Recognition of a SiaC family domain by a helical minibinder

A site that mixes hydrocarbon and aromatic side chains with acidic residues and exposed backbone poses a double problem: a partner must cover the nonpolar surface while compensating any polar groups it takes away from water. Such a site lay across a helix, a strand and adjoining loops of the target, a SiaC family regulatory phosphoprotein domain-containing protein from Cytophagales. All structures here were computed, and every statement about binding rests on the predicted quality of an interface, untested by experiment.

Target sequence: MDTLYLEATKYTPEVKLDADKGIFELMGSMYPEYCEEFLQPVLAWFGVYRNRPNRETKVSIRLEYINTDCTRTLYNLFLTLKKIPNTRVVWLYPTEGGKDMKEMGEDYAEDLDLPFEIKNVGK

Starting binder, 74 residues: MTPAEKREQKRELLKAQYPERVEALSKKFIDKVSKVLNEASGEEQARLFQKAAKIYVADVRQAKAEYLEALKNV

The binder faced the site with two helices. Each variant was made from, and compared with, the best design so far, called the template.

(1) The first variant had leucine in place of Ser26, a residue of the binder's first helix that only grazed the target's Gln40. The mutation was expected to enhance affinity and was carried forward. Leu26 rested against Gln40, probably because its larger side chain could cover methylene groups that serine scarcely reached.

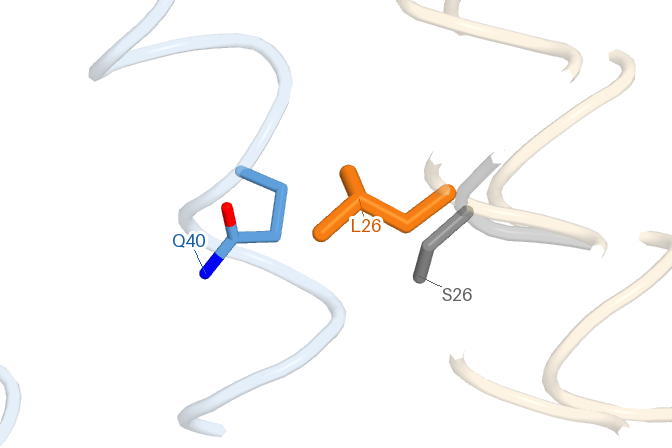
Leucine (orange) in place of Ser26 (gray), beside the target's Gln40 (blue). Only one of the repeated predictions is pictured each time, with dashes for its possible hydrogen bonds; the text goes by what most predictions agree on, which may be fewer bonds.

(2) Serine was put in place of Ala46, on the second helix, where alanine lightly brushed the target's Asp2 and Thr3. Enhanced affinity was predicted, and this variant became the template. Ser46 formed hydrogen bonds to the backbone of both residues, suggesting that its hydroxyl satisfied polar groups with little added bulk.

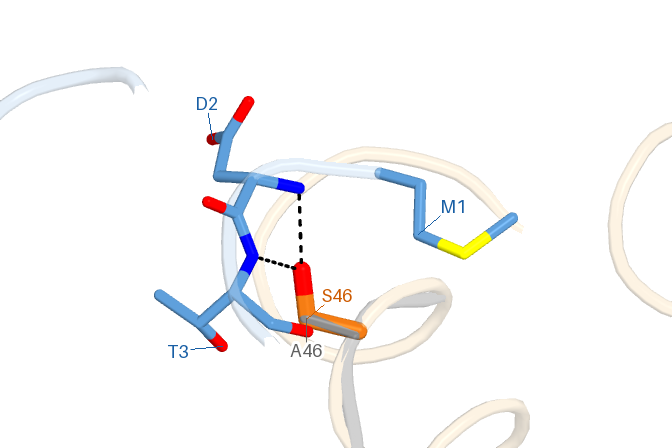
Serine in place of Ala46, with the target's Met1, Asp2 and Thr3.

(3) Leucine was tried in place of Val22, a first-helix residue with no steady target contact in the template. Expected affinity was essentially unchanged, so valine stayed. Leu22 did reach the target's Glu37, but an added contact evidently need not bring a net gain.

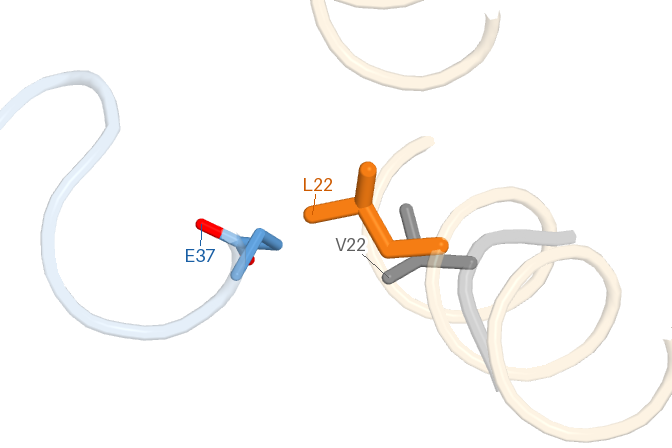
Leucine in place of Val22, near the target's Glu37.

(4) This variant carried valine in place of Leu37, which lay late in the first helix against the target's Met1 and Val48. The mutation was expected to leave affinity about the same and was not adopted. Val37 touched only Val48, implying that the contact with Met1 was dispensable at this position.

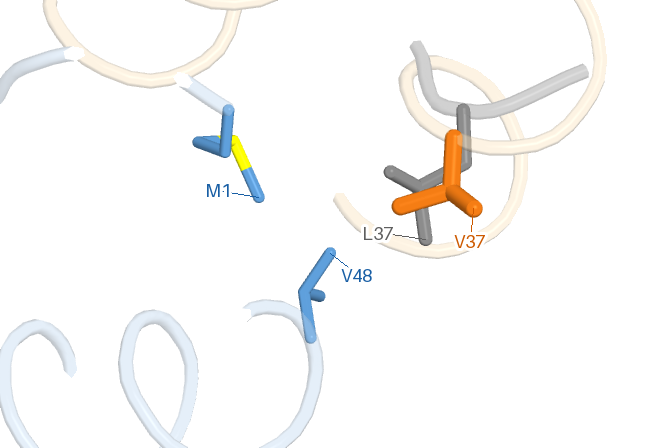
Valine in place of Leu37, with the target's Met1 and Val48.

(5) Tryptophan in place of Leu37 altered the same contact with the target's Met1 and Val48. It was expected to reduce affinity greatly. Trp37 still met Val48 and, like valine, lost Met1, so the contacts alone did not explain the result. The rigid indole may have been too bulky for the space.

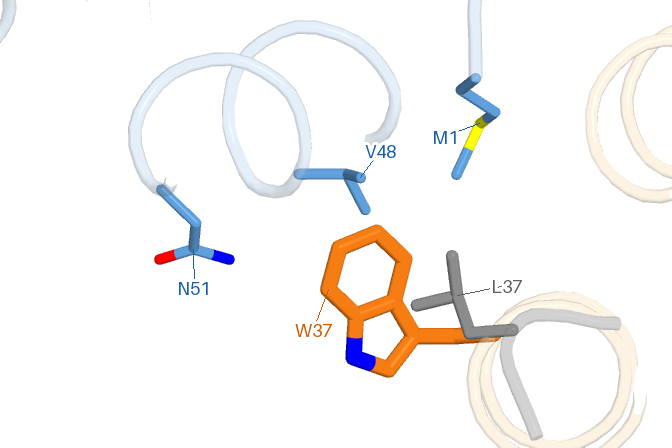
Tryptophan in place of Leu37, with the target's Met1, Val48 and Asn51.

(6) Methionine was introduced in place of Val33, a first-helix residue that had no consistent partner on the target. The prediction was for reduced affinity. Yet Met33 reached the target's Ala44, the binder's Val22 and Arg61 met the target's Glu37 and Tyr34, respectively, and the binder's Tyr56 hydrogen-bonded to the Glu37 backbone. These gains left the decline unexplained.

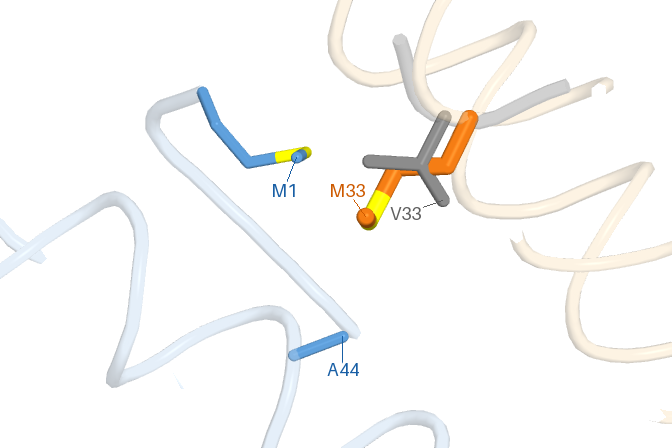
Methionine in place of Val33, with the target's Met1 and Ala44.

(7) Three second-helix mutations came together: isoleucine in place of Phe49, and methionine in place of both Gln50 and Tyr56. Phe49 had nestled among the target's Met1, Leu4, Ala44 and Trp45. Gln50 had touched the target's Tyr5 and hydrogen-bonded to its backbone, while Tyr56 had covered the target's Glu37, Gln40 and Pro41. The combination was expected to reduce affinity sharply. No bound arrangement could be modelled reliably, perhaps because aromatic surface and a hydrogen-bonding amide were removed at once, though their shares could not be separated.

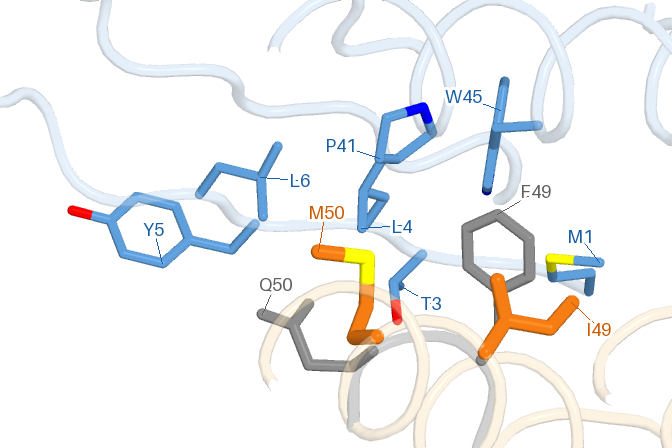
Isoleucine in place of Phe49 and methionine in place of Gln50, overlaid on the template's pose near the target's Leu4, Tyr5 and Trp45.

(8) Another variant combined methionine in place of Phe29, tryptophan in place of Tyr56 and arginine in place of Lys64. From the first helix, Phe29 had touched the target's Pro41 and Ala44. From the second, Tyr56 had lain over the target's Glu37, Gln40 and Pro41, and Lys64 against its Glu33, hydrogen-bonded to the backbone. A large reduction in affinity was predicted. The binder's placement became uncertain; altered side-chain shapes may have spoiled the fit, but no single mutation could be blamed.

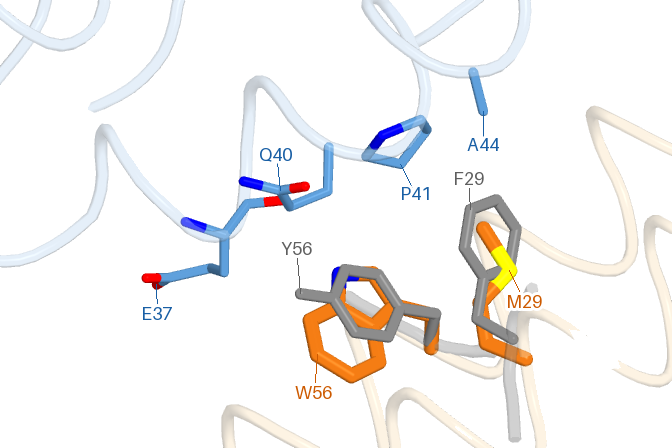
Tryptophan in place of Tyr56 and methionine in place of Phe29, overlaid on the template's pose with the target's Glu37, Gln40, Pro41 and Ala44.

(9) Methionine in place of Leu26 changed the side chain resting on the target's Gln40. This was expected to reduce affinity. Met26 kept that contact, but the binder's Ser46 and Arg61 lost hydrogen bonds to the target's Thr3 and Thr12, respectively, and its Gln50 no longer packed against the target's Tyr5. Branched leucine may have seated the binder more steadily than flexible methionine.

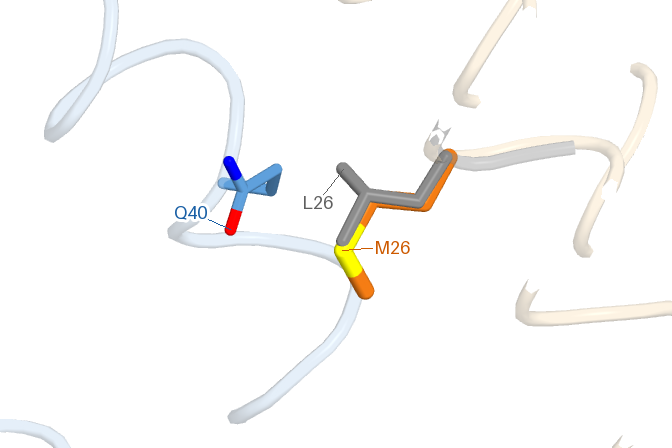
Methionine in place of Leu26, beside the target's Gln40.

(10) Methionine was then put in place of Phe49, whose ring lay among the target's Met1, Leu4, Ala44 and Trp45. Predicted affinity fell steeply, and no dependable binding mode emerged. Since methionine is also nonpolar, this patch probably required the breadth and rigidity of the ring as well as its hydrophobicity.

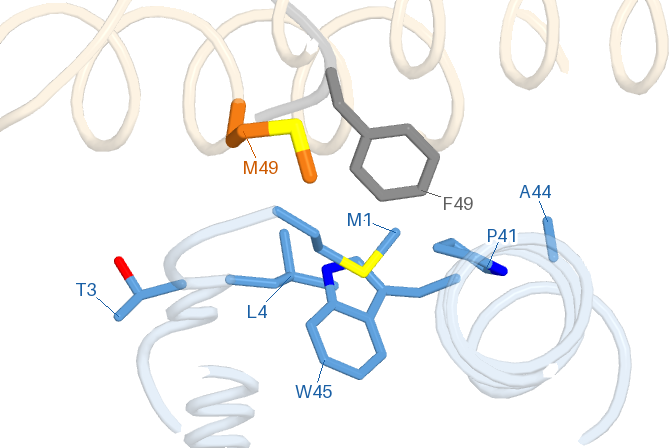
Methionine in place of Phe49, with target residues including Met1, Leu4, Ala44 and Trp45.

(11) Asparagine was tried in place of Lys64, which leaned on the target's Glu33 and hydrogen-bonded to its backbone. The mutation was expected to reduce affinity severely. The binder could not be positioned with confidence, possibly because a short, neutral amide offered too little reach and surface to this acidic region.

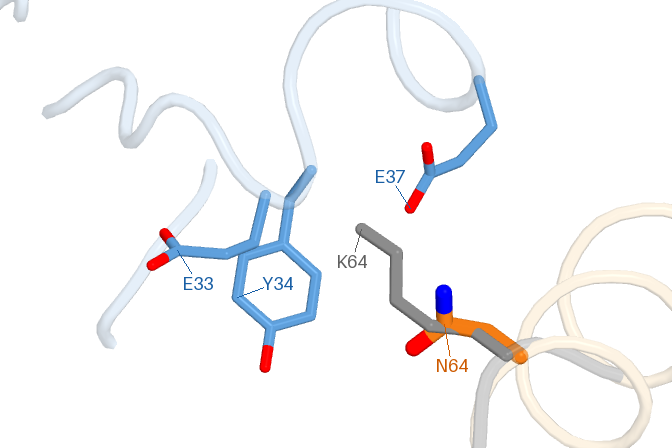
Asparagine in place of Lys64, overlaid on the template's pose with the target's Glu33, Tyr34 and Glu37.

(12) Tyrosine in place of Ser46 changed the residue bonded to the backbone of the target's Asp2 and Thr3. Greatly reduced affinity was expected, and the modelled complex was unreliable. Tyrosine also bears a hydroxyl, but at the end of a large ring that presumably could not fit so near the target's main chain.

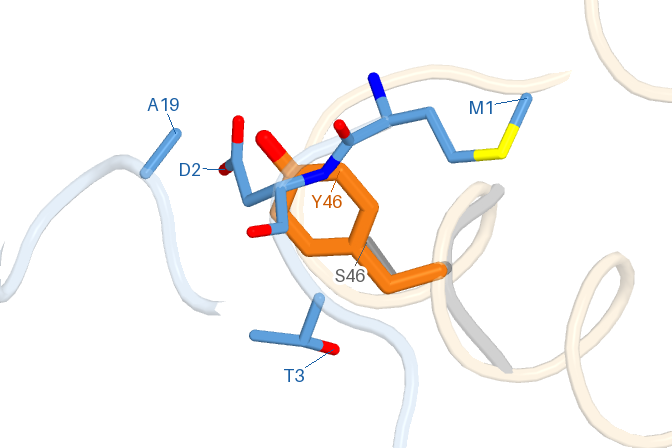
Tyrosine in place of Ser46, overlaid on the template's pose with the target's Met1, Asp2, Thr3 and Ala19.

(13) Glycine was put in place of Leu37, the neighbor of the target's Met1 and Val48. The change was expected to reduce affinity. Gly37 made no lasting contact, and the binder's Arg61 lost its hydrogen bond to the target's Thr12, although its Phe49 gained the target's Pro41. Taken with valine and tryptophan, glycine suggested that this position needed an aliphatic side chain of moderate size.

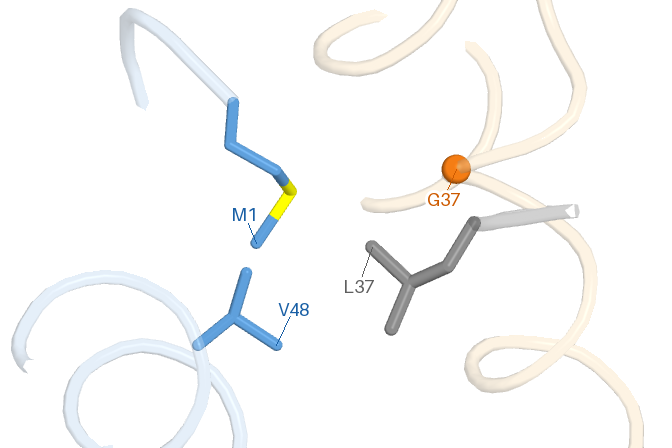
Glycine in place of Leu37, with the target's Met1 and Val48.

(14) This variant had leucine in place of Val22, histidine in place of Lys64 and glutamine in place of Leu68, on the second helix. Of the old residues, only Lys64 had steadily engaged the target, at Glu33. Together the mutations were expected to enhance affinity, and all three entered the template. His64 lay against the target's Glu33 and Tyr34 and hydrogen-bonded to the latter, Leu22 reached the target's Glu37, and Gln68 found no regular partner. The binder's Tyr56 also gained a hydrogen bond to the Glu37 backbone. These gains apparently outweighed the loss of hydrogen bonds to the target's Glu33, Thr3 and Thr12.

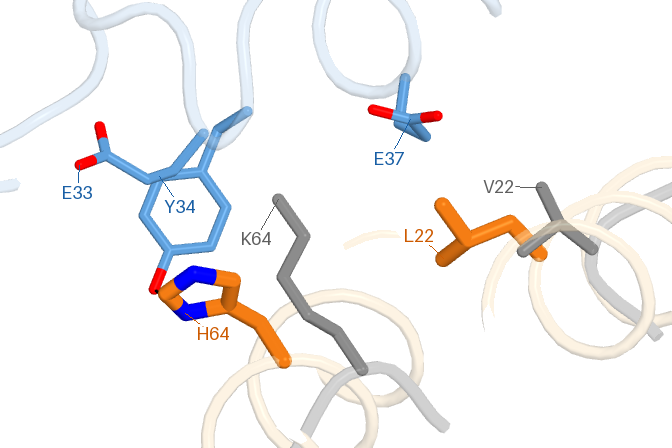
Histidine in place of Lys64 and leucine in place of Val22, with the target's Glu33, Tyr34 and Glu37.

(15) Lysine was returned in place of His64, which had touched the target's Glu33 and Tyr34 and hydrogen-bonded to the tyrosine. The reversion was expected to reduce affinity, so histidine stayed. Lys64 touched both residues but lacked the hydrogen bond. This isolated a contribution from histidine, whose ring probably supplied packing surface and a well-oriented polar nitrogen together.

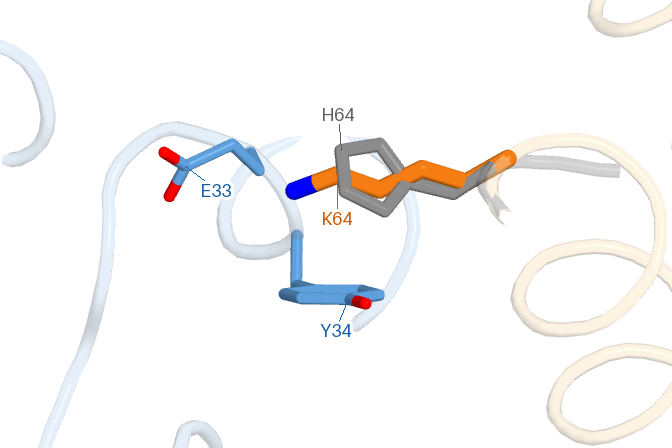
Lysine in place of His64, with the target's Glu33 and Tyr34.

(16) Leucine was introduced in place of Val57, a second-helix residue that just skimmed the target's Pro41. With enhanced affinity predicted, the variant became the template. Leu57 settled against the target's Leu6, Phe38 and Pro41, and the binder's Gln45 gained packing against the target's Met1. The extra carbon likely let the side chain fill a nonpolar recess beyond the reach of valine.

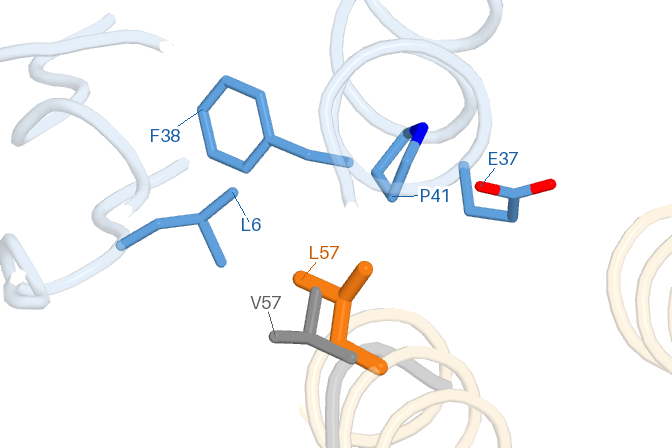
Leucine in place of Val57, with the target's Leu6, Glu37, Phe38 and Pro41.

(17) Alanine was tried in place of Asn38, a first-helix residue with no persistent target contact. No appreciable change in affinity was expected, and the template was retained. Ala38 likewise found no partner, as would suit a position outside the interface.

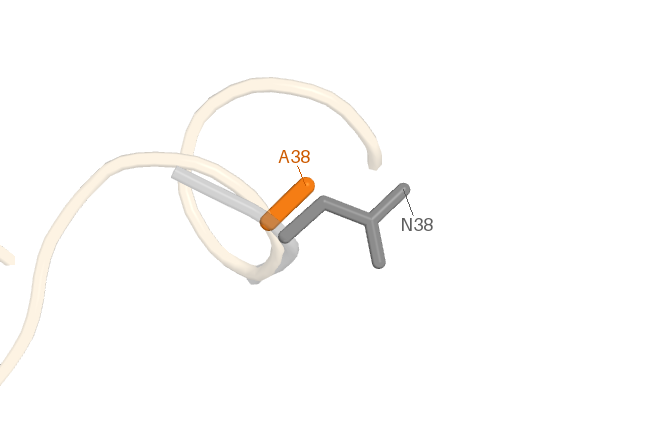
Alanine in place of Asn38, with no target residue near enough to be drawn.

(18) Phenylalanine was put in place of Leu57, which sat among the target's Leu6, Phe38 and Pro41. The mutation was expected to reduce affinity greatly. Phe57 kept Phe38 but exchanged Leu6 and Pro41 for the target's Thr12, and the binder's Gln45 no longer packed against the target's Met1. The ring was probably too large for the recess that leucine occupied.

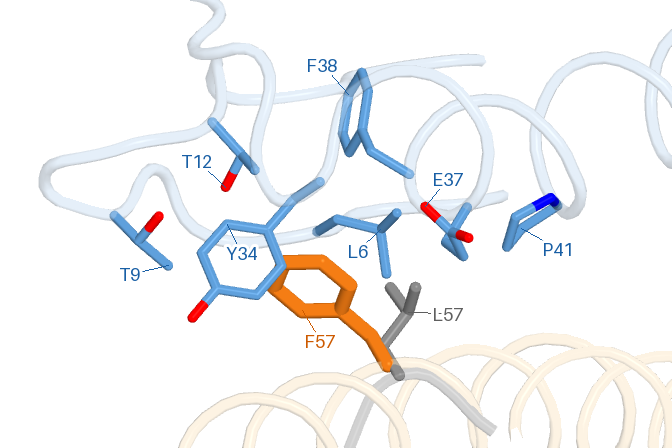
Phenylalanine in place of Leu57, with target residues including Leu6, Thr12, Phe38 and Pro41.

The best design overall was variant 16, which differed from the start by Leu22, Leu26, Ser46, Leu57, His64 and Gln68. Its interface was modelled with confidence, and its expected affinity was far above that of the starting binder.

Final sequence: MTPAEKREQKRELLKAQYPERLEALLKKFIDKVSKVLNEASGEEQSRLFQKAAKIYLADVRQAHAEYQEALKNV

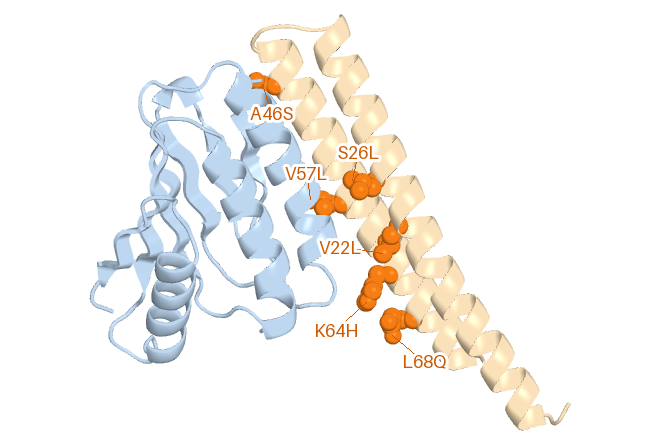
The final complex, with the target pale blue, the binder pale orange and the side chains that differ from the start as orange spheres.

The predictions favored a nonpolar center closely matched in size to the target. The binder needed the aromatic ring of Phe49 against the target's Met1, Leu4, Pro41, Ala44 and Trp45, and did best with Leu57 against the target's Leu6, Phe38 and Pro41. Leucine was preferred at binder position 26, over the target's Gln40, and leucine or valine at position 37, beside its Val48. The binder's Phe29 and Tyr56 covered the target helix and its Gln50 bonded to the strand backbone, although none was varied alone.

At the ends of the site, the predictions favored polar binder residues able to form hydrogen bonds: the small Ser46 at the backbone of the target's Asp2, and His64 at its Tyr34. The binder's Leu22 and Gln68 had no separately demonstrated benefit. Disfavored in the binder were aromatic bulk at positions 37, 46 and 57, methionine at 26, 33 and 49, glycine at 37 and asparagine at 64.